Mutating a minibinder against biogenesis of lysosome-related organelles complex 1 subunit 7

The starting design is a helical minibinder of 94 residues that lies against two helical stretches of its target, biogenesis of lysosome-related organelles complex 1 subunit 7 from Pancrustacea.

Target sequence: MAQSESTATSIGEQTDDLVPPTRDVLVDGIMGMLKPCLDQLDDRVRQTRTSQSDLQLQLEGLQQQLTAVQHQTQCPLQLDLYIKKLQNAKRRVVVVNNILQTTQERLNKLHVQVTKETSRRRALLDPTVSSPSNSFLASADARNSALT

Starting binder: SFEKEVRKIVDIIADLMSPDEGKAFKEIFDAYVKAVDKILDTAKEKGISEKDRKKLLDDFRDAARKISEKYGVDLSFMEDPMLENLEKQIDALN

The predicted pose of the binder on its target:
Amino acid sequence: MAQSESTATSIGEQTDDLVPPTRDVLVDGIMGMLKPCLDQLDDRVRQTRTSQSDLQLQLEGLQQQLTAVQHQTQCPLQLDLYIKKLQNAKRRVVVVNNILQTTQERLNKLHVQVTKETSRRRALLDPTVSSPSNSFLASADARNSALT
Amino acid sequence: SFEKEVRKIVDIIADLMSPDEGKAFKEIFDAYVKAVDKILDTAKEKGISEKDRKKLLDDFRDAARKISEKYGVDLSFMEDPMLENLEKQIDALN
């Protein structure tokens, strides 16, 4: 039934009518939680990328050794099968490394987004930081571009 | 709308984990939000005693443990920042 799902969503959204000091506490709380969480995920991804790079180097070395033995023994049919299996394993490692690189790029973008949204929210909540010169700078931006 | 942006970020973080870890993380985040609400309600009512502080943190710890057990995952590396953050929020309201 959608009632239990609506009720959970409804309670989460509607019952938090925060007073001004609690709004600042909530913003700081979310940023104090999200940045360390992103850092932990980043460390986990970086460790895995290093392990995959080490595996790739080991697979390349093993393939070179098997190719050298193949030339020395002149028994190519059996070694060709194992060399092909190693080439397939190398291709799988490359695919995993590409996925990990994409994941790292997404993490980097998310970290920047979280930092920018937090700075924007704090600027909007503190009127003394919000500057009228921002609208003034919009016309100055065109002039600055012309000066280079 | 800030709440919507935070939920989008939580969803992205969950997508970067295994499916079971992602499901657990979303539920643990919901428990974190409930813990923040309880901290705010307690502070409004009478302030936060040392007994209240312990109970609020233990309740979150217990909820996170049950969720992690439900999905068979270990998310302590994500839970620890949440706990540290809850402690800071309690201290800020005292």

The binder's first helix spans both stretches, touching target Ile30, Leu34 and Leu38 on one and Leu107, Leu110 and Val114 on the other. Its second and fourth helices meet around target Met33, and binder Glu21 forms a salt bridge with target Arg44. All structures and binding effects here are predicted by computation, not measured in a laboratory. Each step is made from, and compared with, the parent sequence, meaning the best design so far.

1. What happens on mutating phenylalanine 29 to leucine in the binder's second helix, where the ring rests on target Met33? Prediction: The mutation is neutral, and the parent sequence stays. The binder shifts and Leu29 only grazes Met33, suggesting that the phenylalanine contact contributes little.

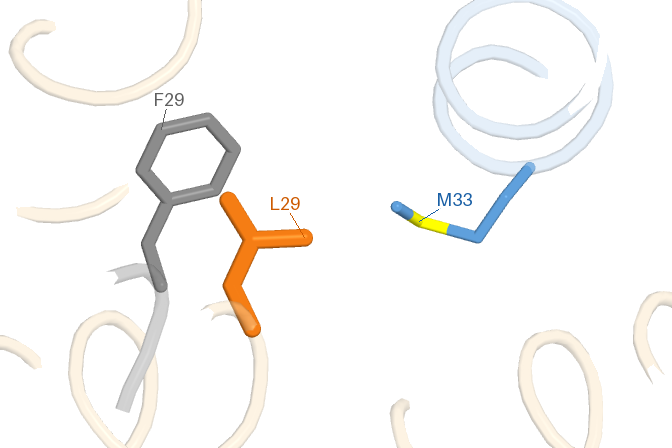
Phenylalanine 29 to leucine beside target Met33, with the old side chain gray, the new one orange and target residues blue. Each close-up shows one of several predicted models, with close polar atoms joined by dashes; a bond that most other predictions lack is treated as absent in the text.

2. Binder Glu5, in the first helix, lies near the like charge of target Glu117, while binder Phe29 touches target Met33. What follows from glutamate 5 to valine with phenylalanine 29 to tryptophan? Prediction: The variant is expected to bind far more tightly and becomes the parent sequence. Val5 rests against Glu117, and Trp29 reaches target Ile30, Met33 and Leu34. The binder resettles, trading some contacts for new ones with target Ile30 and Cys37. Relieved repulsion and broader hydrophobic packing are both plausible causes, but their shares cannot be separated.

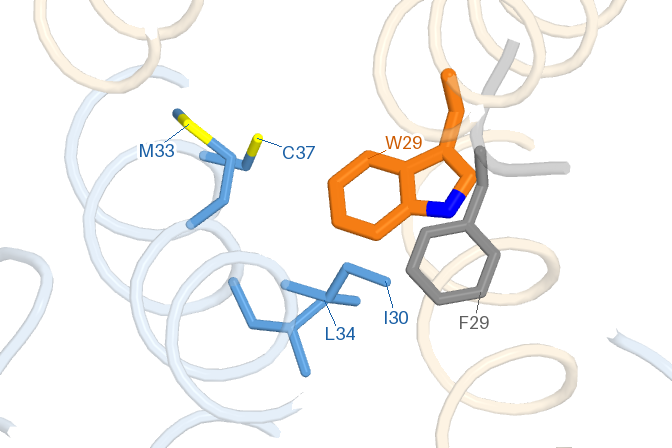
Phenylalanine 29 to tryptophan, with target Ile30, Met33, Leu34 and Cys37.

3. Binder Leu16, in the first helix, touches target Leu41, Arg106 and Leu107, and Asp37, in the second, brushes target Leu26. How does leucine 16 to tyrosine with aspartate 37 to leucine fare? Prediction: The pair is strongly deleterious and is dropped. Tyr16 adds contact with target Thr103 and a hydrogen bond to Arg106, and Leu37 meets Leu26. However, the binder moves and its Asp15 loses a salt bridge to Arg106, so accommodating these side chains may cost more than they return.

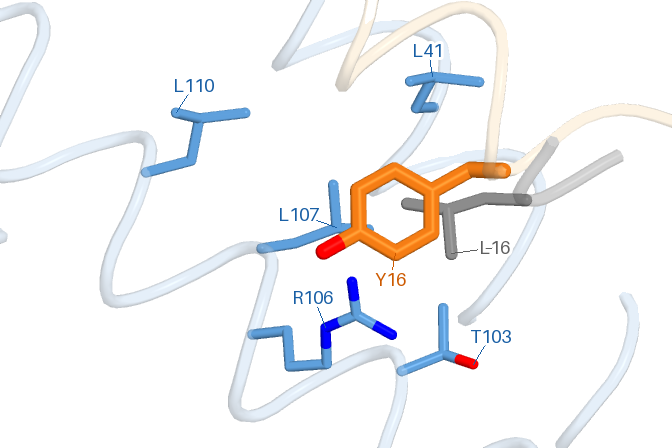
Leucine 16 to tyrosine, with target Leu41, Thr103, Arg106, Leu107 and Leu110.

4. What if aspartate 37 to leucine, near target Leu26, instead accompanies phenylalanine 77 to leucine, replacing a fourth-helix ring that lies against target Gln40 and Arg44? Prediction: Modelled binding is weaker, and neither mutation is kept. Leu37 finds no stable partner, while Leu77 exchanges the ring's packing for a backbone hydrogen bond with Gln40. That lost packing may matter, though either mutation could be responsible.

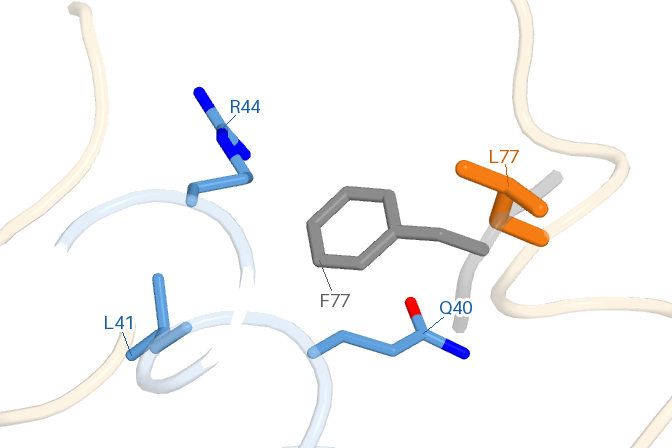
Phenylalanine 77 to leucine, with target Gln40, Leu41 and Arg44.

5. Binder Phe2, in the first helix, now touches target Val27, Ile30 and Met31, and Met82, in the fourth, touches target Met33. What comes of phenylalanine 2 to valine with methionine 82 to tyrosine? Prediction: The combination is strongly deleterious and is discarded. The binder cannot be placed reliably, so there are no contacts to show whether the smaller Val2 or bulkier Tyr82 is responsible.

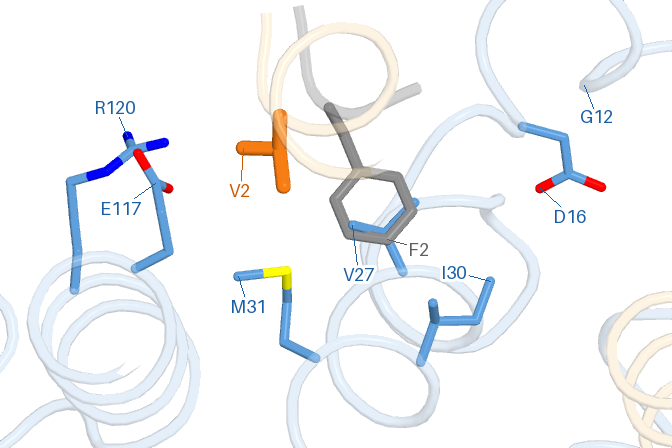
Phenylalanine 2 to valine, with target residues including Val27, Ile30 and Met31.

6. What is the effect of proline 81 to methionine, at a fourth-helix position touching target Gln40? Prediction: The variant is expected to bind more weakly, so proline stays. Met81 reaches target Met33 and Pro36 as well as Gln40, which does not explain the decline. Proline's rigidity may help shape this part of the binder.

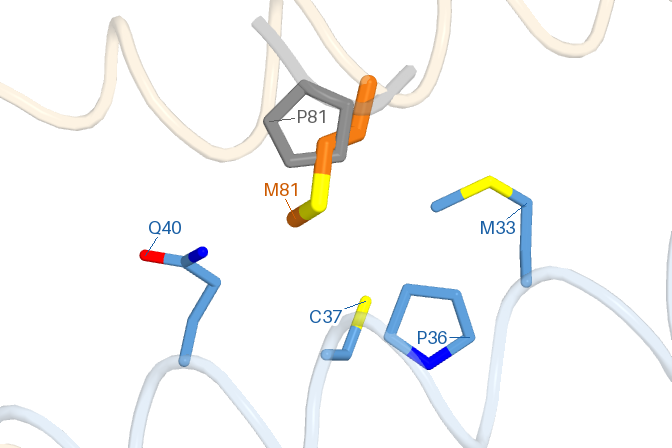
Proline 81 to methionine, with target Met33, Pro36, Cys37 and Gln40.

7. Binder Phe77 lies against target Gln40 and Arg44. What does phenylalanine 77 to lysine do? Prediction: It is strongly deleterious and is not retained. No reliable bound arrangement emerges. Lysine removes the ring and would bring positive charge near Arg44; together with step 4, this suggests that the site prefers an aromatic surface.

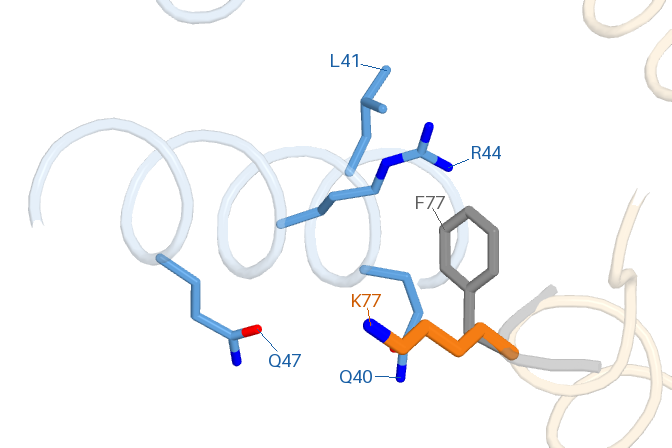
Phenylalanine 77 to lysine, overlaid on the parent's bound position, with target Gln40, Leu41, Arg44 and Gln47.

8. Binder Asn85, in the fourth helix, contacts target Met33. How does asparagine 85 to leucine compare? Prediction: Computed binding is far weaker, and asparagine remains. Leu85 touches target Gly29 and Met33, but the binder shifts: its Trp29 leaves target Leu34, and its Tyr32 loses Met33 and a hydrogen bond to the Gly29 backbone. The leucine appears to disturb its neighbors' fit.

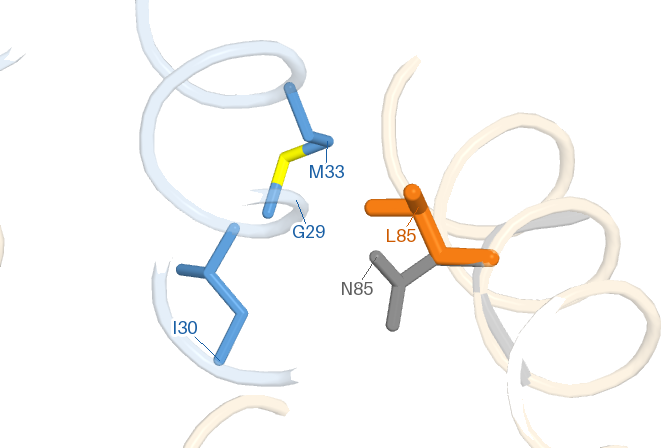
Asparagine 85 to leucine, with the parent overlaid on the variant beside target Gly29, Ile30 and Met33.

9. In the first helix, binder Ile12 rests on target Leu110. What results from isoleucine 12 to glutamate? Prediction: The mutation is strongly beneficial and joins the parent sequence. Glu12 still touches Leu110, and binder Ile9 gains contact with target Gln113. These small changes hardly explain the gain. An acidic group may suit the surroundings of target Arg106, although Glu12 makes no modelled salt bridge.

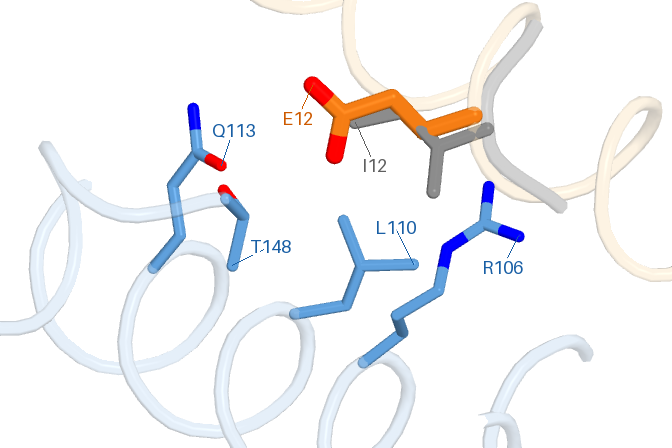
Isoleucine 12 to glutamate, with target Arg106, Leu110, Gln113 and Thr148.

10. Binder Glu3, in the first helix, forms a salt bridge with target Arg23. What follows from glutamate 3 to glutamine? Prediction: The effect is neutral, leaving the parent sequence unchanged. Gln3 only skims target Ala8, Thr9 and Glu13, so the bridge seems dispensable.

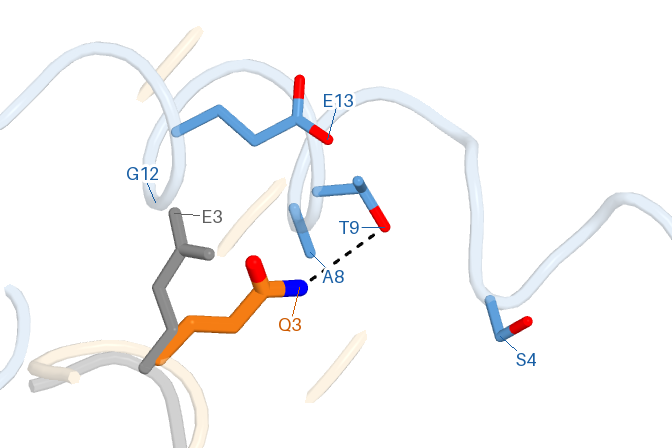
Glutamate 3 to glutamine, with the parent overlaid on the variant near target Ala8, Thr9 and Glu13.

11. Binder Tyr32, in the second helix, hydrogen-bonds to the backbone of target Gly29 and touches target Ile30 and Met33. What about tyrosine 32 to aspartate? Prediction: The variant is expected to bind more weakly and is set aside. Asp32 retains only Met33, and the binder shifts, costing its Val33 and Met82 their packing. Aspartate is probably too short and polar to replace the ring and its hydroxyl.

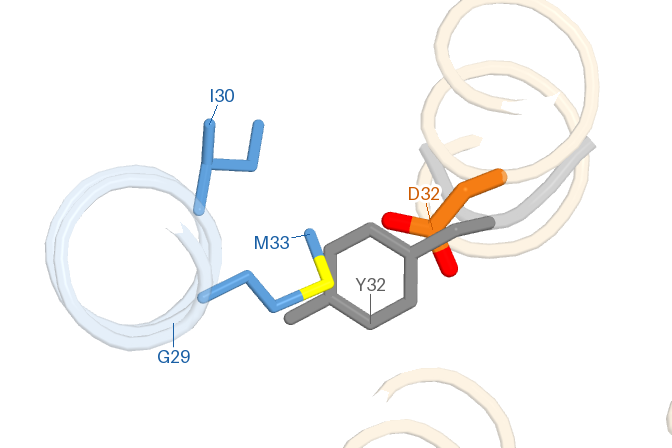
Tyrosine 32 to aspartate, with target Gly29, Ile30 and Met33.

12. How does leucine 40 to isoleucine fare, where the binder's second helix meets target Leu26? Prediction: It is neutral and is not carried forward. Ile40 keeps Leu26 and adds target Thr22, while other contacts form with target Val25 and Gly29. The two similarly sized hydrophobic side chains seem interchangeable here.

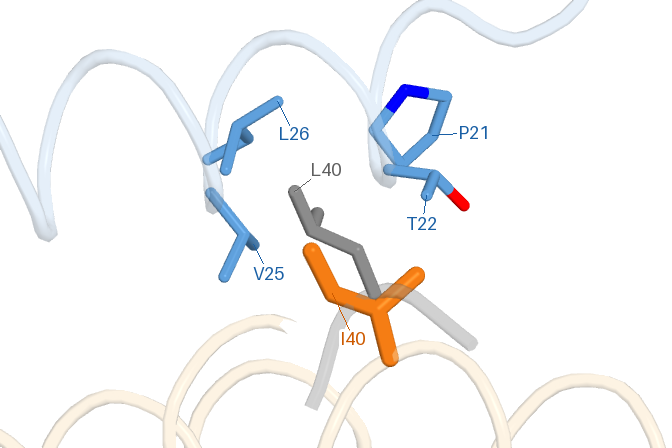
Leucine 40 to isoleucine, with target Pro21, Thr22, Val25 and Leu26.

13. With binder Glu3 still paired to target Arg23, what does glutamate 3 to arginine do? Prediction: Modelled binding is about the same, and glutamate stays. Arg3 pairs with target Asp24 and touches target Leu26, while binder Met17 loses target Leu41. Nearby target charges of both signs may explain this tolerance.

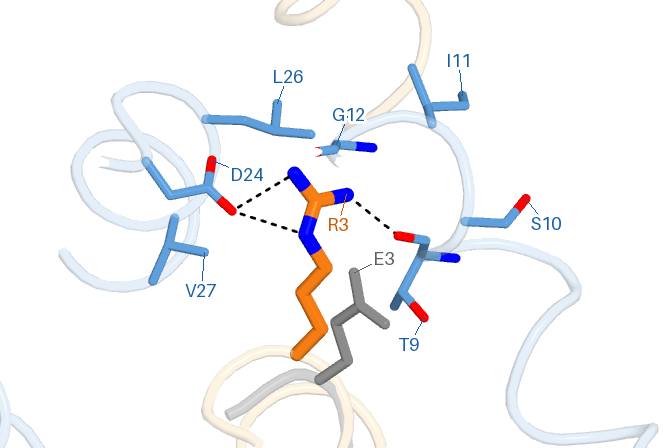
Glutamate 3 to arginine, with the parent overlaid on the variant near target Asp24, Leu26 and Val27.

14. Binder Val5 and Glu12 touch target Glu117 and Leu110, respectively. What comes of valine 5 to threonine with glutamate 12 to tyrosine? Prediction: The pair is strongly deleterious and is dropped. Both positions keep their partners, but the binder moves and its Val33 leaves target Ile30. A cost for losing the acidic group would fit step 9, although threonine may also contribute.

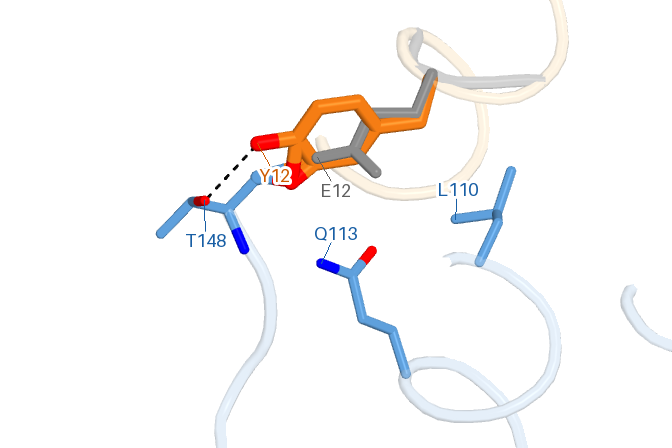
Glutamate 12 to tyrosine, with the parent overlaid on the variant beside target Leu110, Gln113 and Thr148.

15. What is the effect of glutamate 12 to aspartate, shortening the side chain that rests on target Leu110? Prediction: It is neutral, and the parent sequence stands. Asp12 keeps that contact, although binder Asp15 loses its salt bridge with target Arg106. Negative charge seems to matter more than length at position 12.

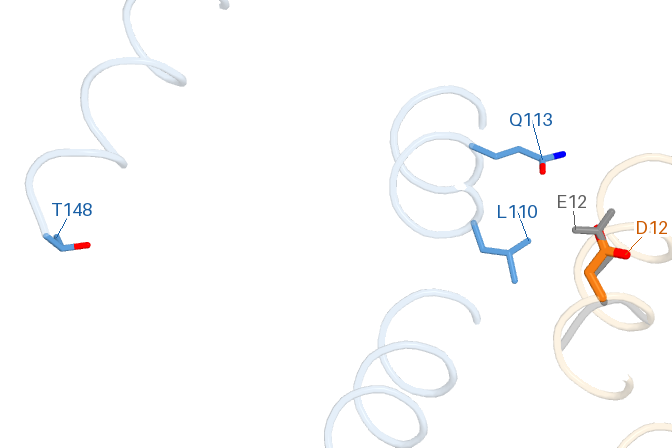
Glutamate 12 to aspartate, with target Leu110, Gln113 and Thr148.

The best of these variants comes from step 9 and is predicted to bind far more tightly than the start, with a confidently modelled interface. It carries glutamate 5 to valine, isoleucine 12 to glutamate and phenylalanine 29 to tryptophan.

Final binder: SFEKVVRKIVDEIADLMSPDEGKAFKEIWDAYVKAVDKILDTAKEKGISEKDRKKLLDDFRDAARKISEKYGVDLSFMEDPMLENLEKQIDALN

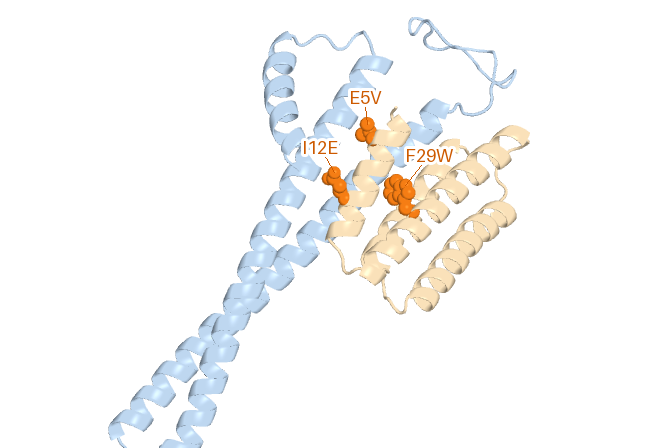
The final complex, with the target pale blue, the binder pale orange and side chains that differ from the start as orange spheres.

For this target, the predictions favor a binder that covers target Ile30, Met33 and Leu34 with aromatic Trp29 and Tyr32, and lays Phe77 against target Gln40, Leu41 and Arg44. Hydrophobic binder residues Ile9, Ile13, Leu16, Met78 and Met82 fill out the modelled interface. The predictions also favor an acidic residue at binder position 12, proline at 81, asparagine at 85 and valine at 5, though valine's benefit is seen only together with Trp29. Position 3 tolerates either charge, and position 40 accepts leucine or isoleucine. They disfavor replacing the rings at 32 and 77 with aspartate and lysine, respectively, and adding bulk or hydrophobic surface that displaces existing contacts.